# Exploring nanobody substitutions against a Heliobacterium HPt domain

The target is an HPt domain-containing protein from Heliobacterium.

Target sequence: MGYSIEEAAAALTLAPEDLQDIFEAFFAEAAETLERCEPAIRNGDFAMLGELVHDLKGSASNLRMEQVRELAYQLELAAKEGNMEKIQTDFSKLSLEVVRLKEQIQRYYE

Starting nanobody, numbered sequentially along the chain: DVQLQESGGGLVQAGGSLRLSCAASGSNLLELEVGWWRQAPGKEREFVARIIGGFWTWLADSVKGRFTISIDSAENTLALQMNRLKPEDTAVYYCFAEEDEEYWGQGTQVTVSS

Computed backbone of the complex, before any changes:
Amino acid sequence: MGYSIEEAAAALTLAPEDLQDIFEAFFAEAAETLERCEPAIRNGDFAMLGELVHDLKGSASNLRMEQVRELAYQLELAAKEGNMEKIQTDFSKLSLEVVRLKEQIQRYYE
Amino acid sequence: DVQLQESGGGLVQAGGSLRLSCAASGSNLLELEVGWWRQAPGKEREFVARIIGGFWTWLADSVKGRFTISIDSAENTLALQMNRLKPEDTAVYYCFAEEDEEYWGQGTQVTVSS
């Protein structure tokens, strides 16, 4: 169903409170990455786009953020194909999921 | 289906300001990509600004520092605040939203006189 912080913490052999700083770092890096993706898309720099989303995919995988990982993977594939319409759609989906997950995680620690 | 209704266009002198609004129904703007494009006479429609998930904002280089995009979540309304307007900002401005499909408003005319 949704992302479970407790399952991720257990899988990483950490307590949920130990993950809070790691999540903050992840979302700071994700924000920087997405801010760089948008101009890469507008400029047609699909190689840069692919590198950026590949890195985000890896970071999401390390934290077991499967929906973010999958959406980053789809955008990476679209970048390799050079399919601008799919790139625009997949970038929007990835961006929406990152903010949704950030808000879910913030609510957990409130 | 998403329905979009723009307002706020008009005639303004160079250096002036204008605020465009786009009322949306059929979906929550905080869950979408929404934004503004514009089309000057004889030109292709061009990107102006977008906001994704109520959080991620991007503006075209030509309007950075002058335009601001925002969502009023209580009214489910997208806004474009346009400051220090120039004659080259003259265009029909379109609100758009993207879910699985693209949805466009009818457009609102902005005319900037010198």

All structures here were generated by a model, and all binding effects were predicted from them rather than measured.

## 1. Positions 55 and 98

The first variant changed the nanobody's F to Y at position 55 and E to F at position 98, and the modelled interface improved. In CDR2, Y55 kept the old ring's contact with the target's V99, and its added hydroxyl made a hydrogen bond to the target's K102. In CDR3, F98 gave up the glutamate's hydrogen bond to the target's T89 and instead lay against T89 and S92. Either the new polar link or the broader packing could have helped. Both substitutions were carried forward.

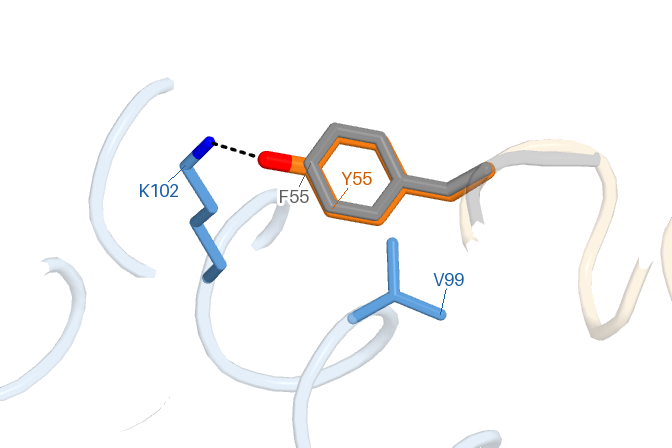
F to Y at position 55 beside the target's V99 and K102, with the old side chain gray, the new one orange and target residues blue. Here and below, any dashes link polar atoms that lie close in one sampled model; only those that persist from model to model count as bonds in the text.

## 2. Positions 33, 53 and 98

Changing E to V at position 33, G to A at position 53 and F to W at position 98 was predicted to be harmful. In the parent, E33 of CDR1 hydrogen-bonded to the target's S92, G53 of CDR2 grazed the target's L96 and V99, and F98 covered T89 and S92. Valine cannot make that side-chain hydrogen bond, and the other two substitutions added bulk. The variant had no reliable binding pose, however, so the cause remained uncertain.

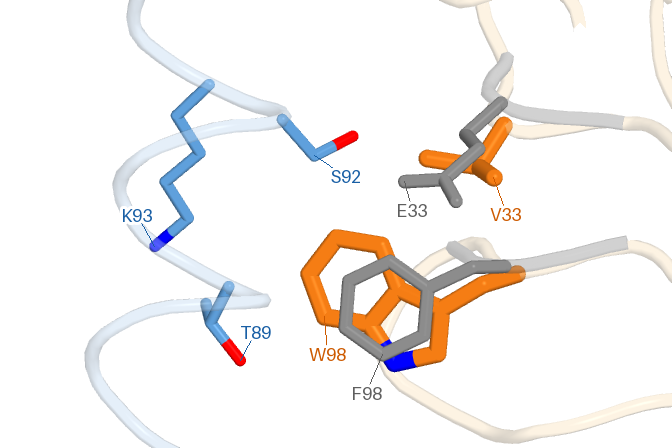
F to W at position 98 and E to V at position 33, overlaid on the parent's pose near the target's T89, S92 and K93.

## 3. Position 55

With Y to W at position 55, the modelled interface deteriorated sharply. The tyrosine had rested on the target's V99 while reaching K102 with its hydroxyl. Tryptophan is larger and has no hydroxyl, so it may have fitted this spot poorly, though the model could not place the variant with confidence. Y55 stayed.

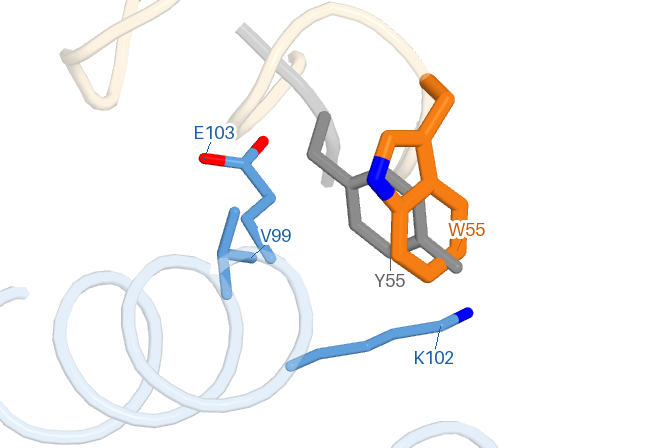
Y to W at position 55, with the target's V99, K102 and E103.

## 4. Position 58

A variant with W to I at position 58 scored far below the parent. W58, in CDR2, had hydrogen-bonded to the target's E35 and packed against its E38 and F91. Isoleucine offers less surface and no side-chain hydrogen bond donor, which may have been costly in this parent. No dependable pose emerged, and the substitution was set aside.

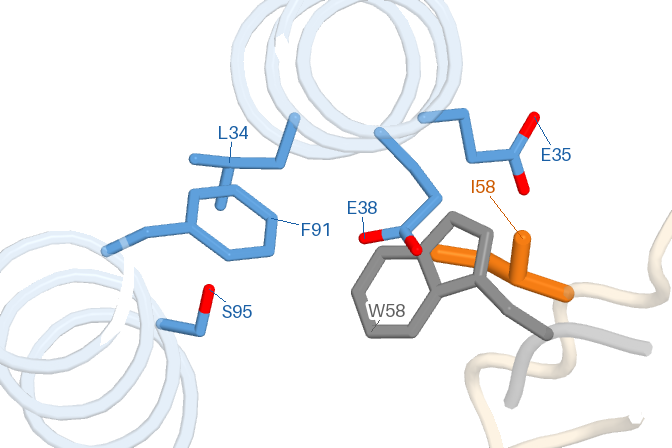
W to I at position 58 among the target's L34, E35, E38 and F91.

## 5. Position 33

Shortening E to D at position 33 was predicted to be helpful. The aspartate kept the hydrogen bond to the target's S92 and also packed against that residue. Elsewhere, the nanobody's R50 gained contact with the target's F91, and W58 packed against E35 and hydrogen-bonded to its backbone, although Y55 lost its bond to K102. Holding the same acidic group on a shorter arm may have let the surfaces sit more snugly. This variant became the parent.

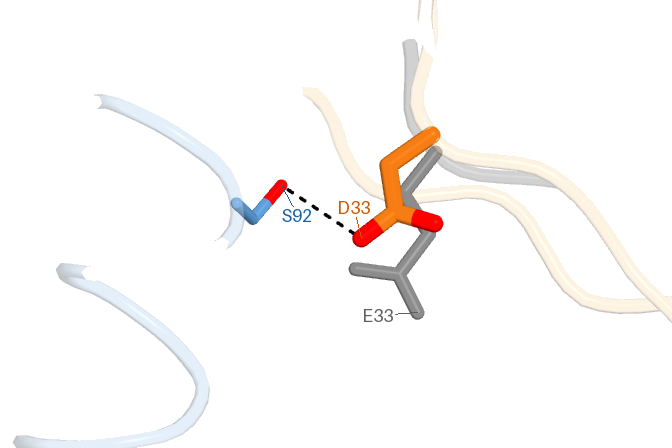
E to D at position 33 next to the target's S92.

## 6. Positions 50 and 55

The modelled interface deteriorated badly after R to I at position 50 and Y to G at position 55. R50, in CDR2, had formed a salt bridge with the target's E38 and leaned on F91, while Y55 had covered V99. The pair removed both a complementary charge and an aromatic ring, and the model found no convincing pose. Either loss could have been responsible.

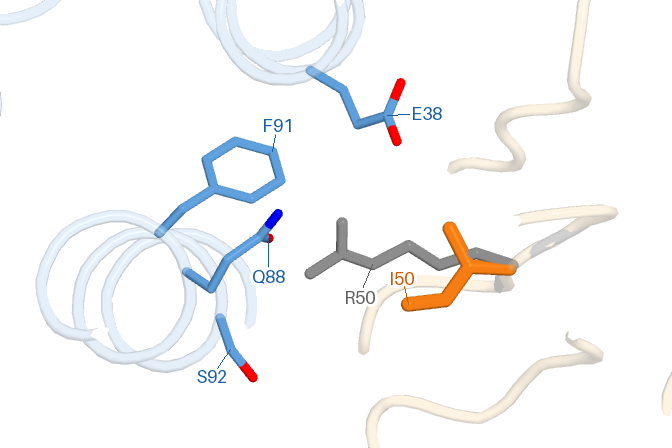
R to I at position 50, superimposed on the parent's pose with the target's E38, Q88, F91 and S92.

## 7. Positions 32 and 55

Together, L to I at position 32 and Y to D at position 55 were predicted to be very harmful. L32 of CDR1 had only brushed the target's L96, whereas Y55 had packed against V99. A short, charged aspartate is a poor partner for valine, making position 55 the likelier culprit. That was only an inference, since the substitutions came together and the variant's placement was unreliable.

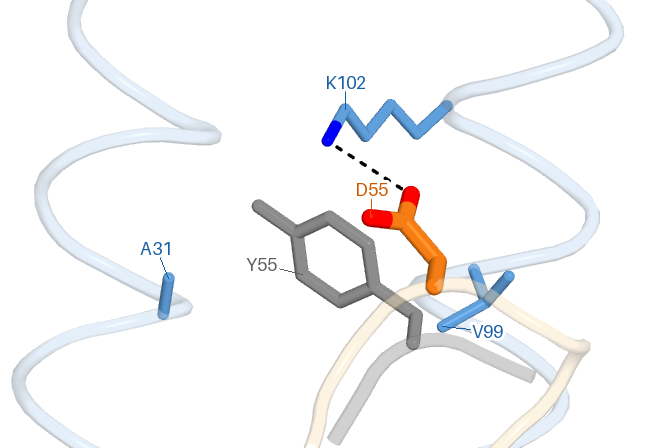
Y to D at position 55, shown with the target's A31, V99 and K102.

## 8. Positions 53 and 98

Combining G to A at position 53 with F to L at position 98 gave a variant that scored below the parent. The new methyl group of A53 packed against the target's V99, but L98 held only S92, where phenylalanine had also covered T89. The nanobody's W56 shifted as well, losing its hydrogen bond to the backbone of the target's S95, making one to the backbone of A31, and touching E35 and V99. The added contacts apparently did not repay the lost ones, so the parent stayed.

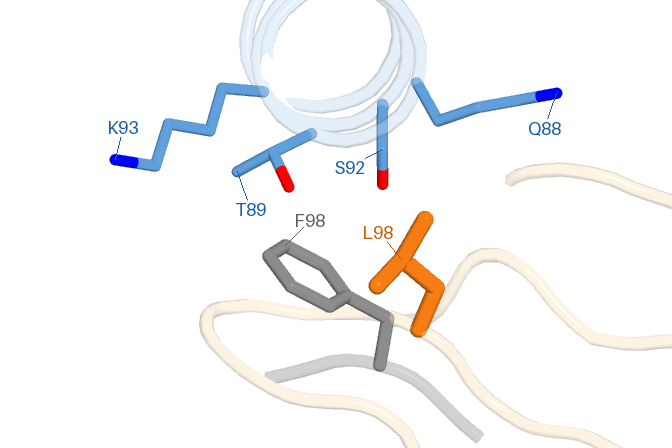
F to L at position 98 near the target's Q88, T89, S92 and K93.

## 9. Position 55

Y to W at position 55, now on the parent carrying D33, scored far below that parent. This time there was a pose to inspect. W55 kept the contact with the target's V99 and added packing against K102. The nanobody's R50 gained a hydrogen bond to S92, while W56 picked up V99 but lost its bond to the S95 backbone. The larger ring may have disturbed the loop, but these contacts did not explain so large a drop.

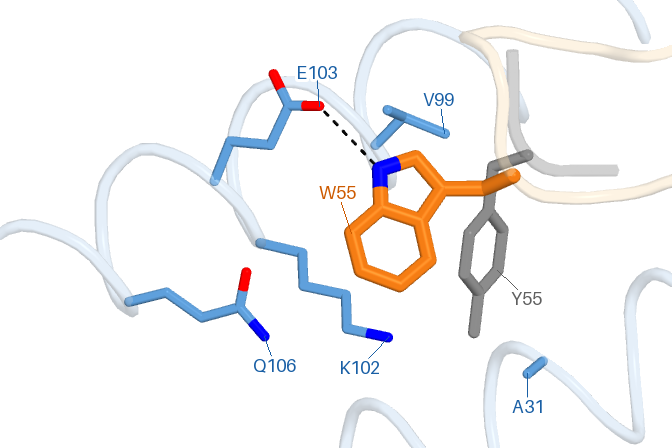
Y to W at position 55, surrounded by the target's V99, K102, E103 and Q106.

## 10. Positions 53, 57 and 100

This variant carried G to P at position 53, T to S at position 57 and D to S at position 100, and its modelled interface deteriorated severely. The original residues had made only glancing contacts: G53 with the target's L96 and V99, T57 with E35, and D100 with K93. Proline restricts the backbone far more than glycine and might have distorted CDR2. With three substitutions and no trustworthy pose, that could not be confirmed.

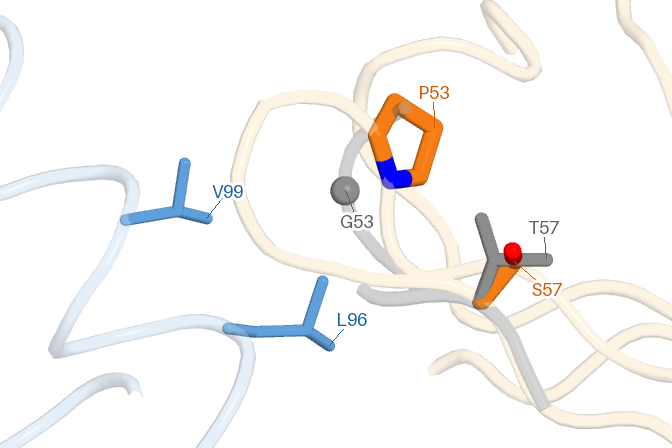
G to P at position 53 and T to S at position 57, laid over the parent's pose with the target's L96 and V99.

## 11. Position 56

Replacing W with V at position 56 was predicted to be strongly harmful. In CDR2, W56 had spread across the target's A31, L34, S95 and V98 and hydrogen-bonded to the S95 backbone. Valine suits such a largely nonpolar patch chemically, but it is short and branches right beside the backbone, so it may not have reached far enough. The model did not settle on a pose.

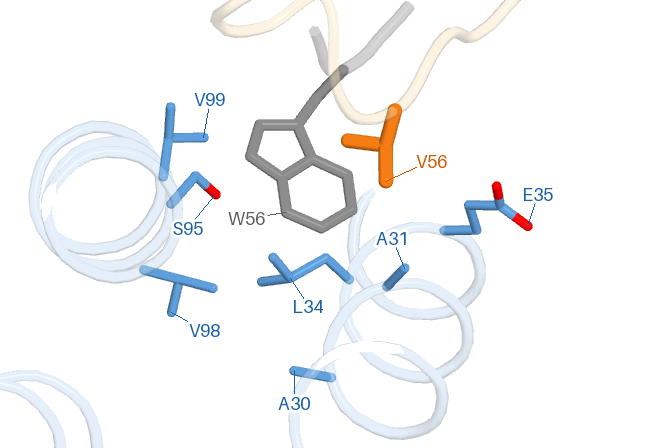
W to V at position 56, with the target's A31, L34, S95 and V98.

## 12. Positions 33, 53 and 98

Three substitutions, D to I at position 33, G to S at position 53 and F to Y at position 98, left the variant scoring far below the parent. Isoleucine removed the carboxylate that had bonded to the target's S92. Serine added a side chain where G53 had skimmed L96 and V99, and tyrosine added a hydroxyl to the ring lying on T89 and S92. As in variant 2, a nonpolar residue at 33 coincided with an uncertain pose, but positions 53 and 98 changed both times too.

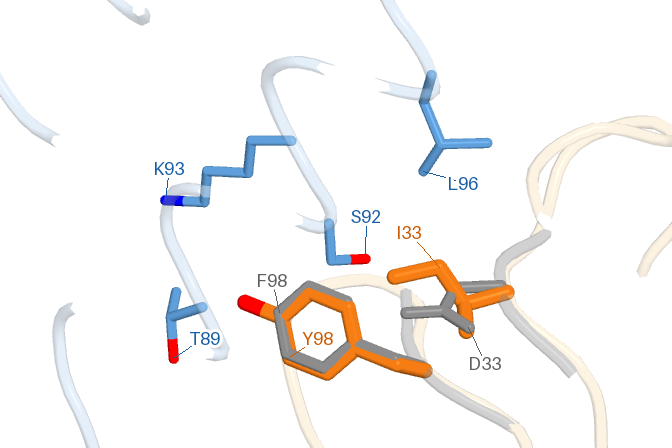
F to Y at position 98 and D to I at position 33, placed on the parent's pose near the target's T89, S92, K93 and L96.

## 13. Position 56

With W to L at position 56, the modelled interface improved greatly. Leucine kept the contacts with the target's A31, L34 and S95, traded V98 for V99, and gave up the hydrogen bond to the S95 backbone. Evidently that bond was dispensable. Leucine reaches one carbon farther than valine and is much less bulky than tryptophan, so the likeliest explanation was a better match in size and shape. L56 was carried forward.

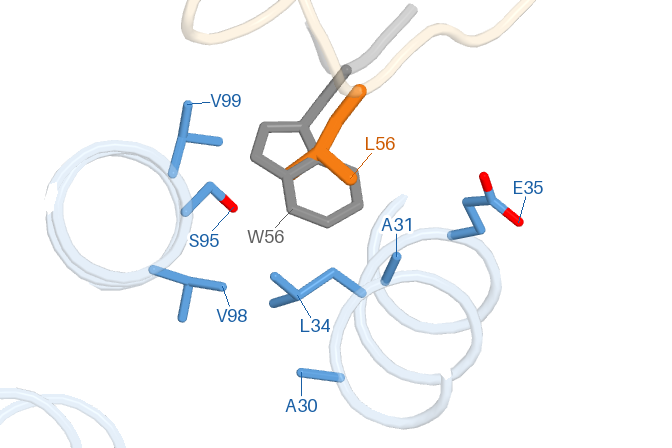
W to L at position 56 beside the target's A31, L34, S95, V98 and V99.

## 14. Positions 57, 58 and 102

A variant with T to I at position 57, W to I at position 58 and E to F at position 102 scored above the parent. I57 just reached the target's E35, where threonine had made no consistent contact. I58 lost the hydrogen bond to the E35 backbone but still packed against E35, E38 and F91. In CDR3, F102 lay against the target's Q88, whereas the glutamate had lacked a steady partner.

The rest of the nanobody adjusted too. D33 gained packing on L96, framework residue F47 moved from R42 to E38, R50 gained a hydrogen bond to S92 while losing packing on E38, and L56 lost S95. Isoleucine at 58 had scored poorly alone in variant 4, so its effect seemed to depend on the surrounding residues. No single substitution could take the credit, and all three were kept.

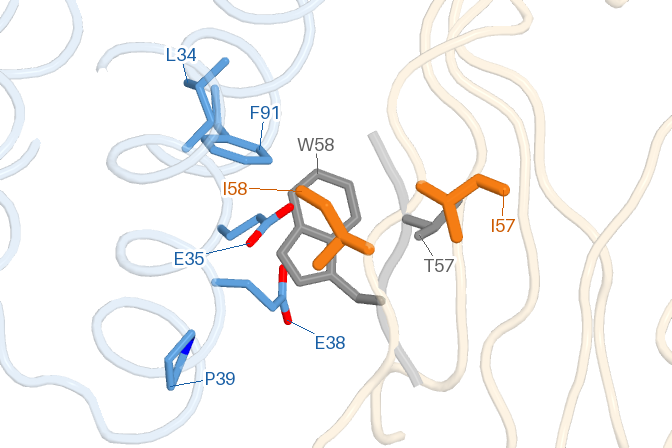
W to I at position 58 and T to I at position 57, with the target's L34, E35, E38 and F91.

## 15. Positions 31 and 98

The pairing of E to D at position 31 and F to T at position 98 was predicted to be highly harmful. In CDR1, either acid at 31 merely grazed the target's L96. F98, however, had by now been packing against T89, S92, K93 and L96, and the small threonine managed only faint contact with S92 and L96. The nanobody's I52 also lost its packing on V99. Removing the broad ring was the more plausible cause, and F98 stayed.

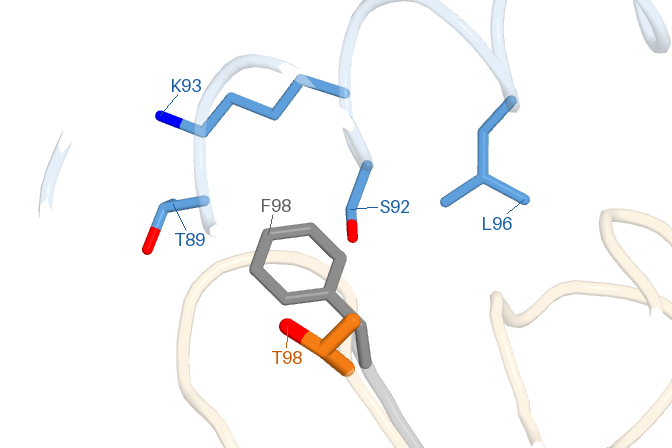
F to T at position 98, facing the target's T89, S92, K93 and L96.

## 16. Positions 33 and 53

After D to E at position 33 and G to D at position 53, the modelled interface deteriorated steeply, leaving no credible pose. D33 had hydrogen-bonded to the target's S92 and packed against S92 and L96, and lengthening it reversed the helpful substitution of variant 5. G53 had sat close to the target's L96, V99 and E103, where an aspartate would meet two nonpolar side chains and a like charge. Both substitutions may have contributed.

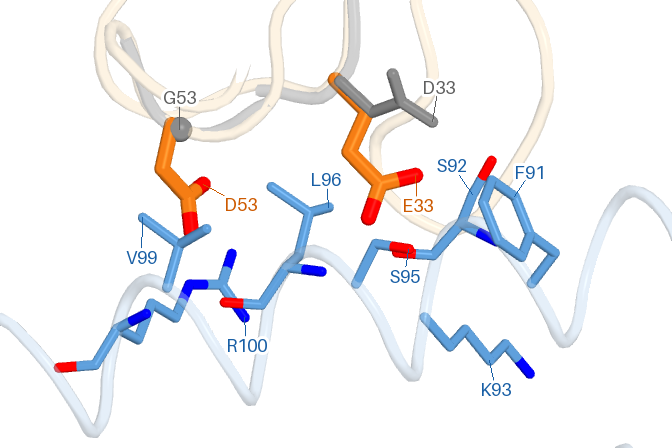
D to E at position 33 and G to D at position 53, overlaid on the parent's pose with the target's S92, L96 and V99.

## 17. Positions 30, 31 and 57

Changing L to S at position 30, E to K at position 31 and I to T at position 57 was predicted to be harmless, with the variant scoring about level with the parent. Neither residue at 30 touched the target consistently. Position 31 still brushed the target's L96 despite its reversed charge, and position 57 still brushed E35. These sites appeared peripheral, and the parent was retained.

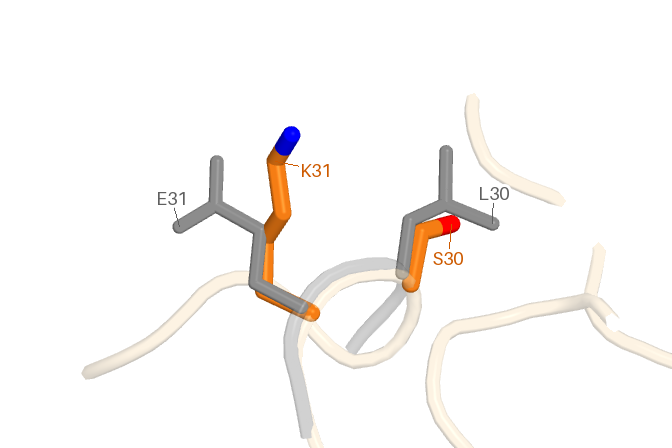
E to K at position 31 and L to S at position 30, with no target residue near enough to be drawn.

## What the predictions favor for this target

The best design was variant 14, which scored far above the starting nanobody and had a confidently predicted interface.

Final sequence: DVQLQESGGGLVQAGGSLRLSCAASGSNLLELDVGWWRQAPGKEREFVARIIGGYLIILADSVKGRFTISIDSAENTLALQMNRLKPEDTAVYYCFAFEDEFYWGQGTQVTVSS

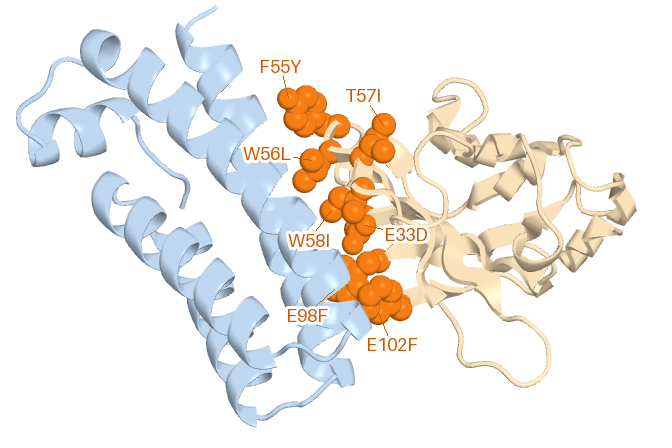
The whole final complex, with the target pale blue, the nanobody pale orange and the side chains that differ from the start as orange spheres.

On this helical surface, the predictions favor well-fitted nonpolar side chains around a few polar anchors. The anchors are a short acid at nanobody position 33, bonded to the target's S92, and arginine at 50, paired with the target's E38.

For packing, they favor leucine at 56 against the target's A31 and L34, tyrosine at 55 against V99 and K102, and phenylalanine at 98 across T89, S92, K93 and L96. The nanobody's I52 covers the target's S95, L96 and V99. Isoleucine at 58, against the target's E35, E38 and F91, and phenylalanine at 102, against Q88, were favored only as part of a combination. The framework contributes W37 on the target's Q88 and F47 on E38.

The clearest things to avoid are tryptophan at 55 and valine at 56. Nonpolar residues at 33 and replacements for R50, G53 or F98 also always scored below the parent, though none was tested alone. Positions 30, 31 and 57 look more tolerant in the model.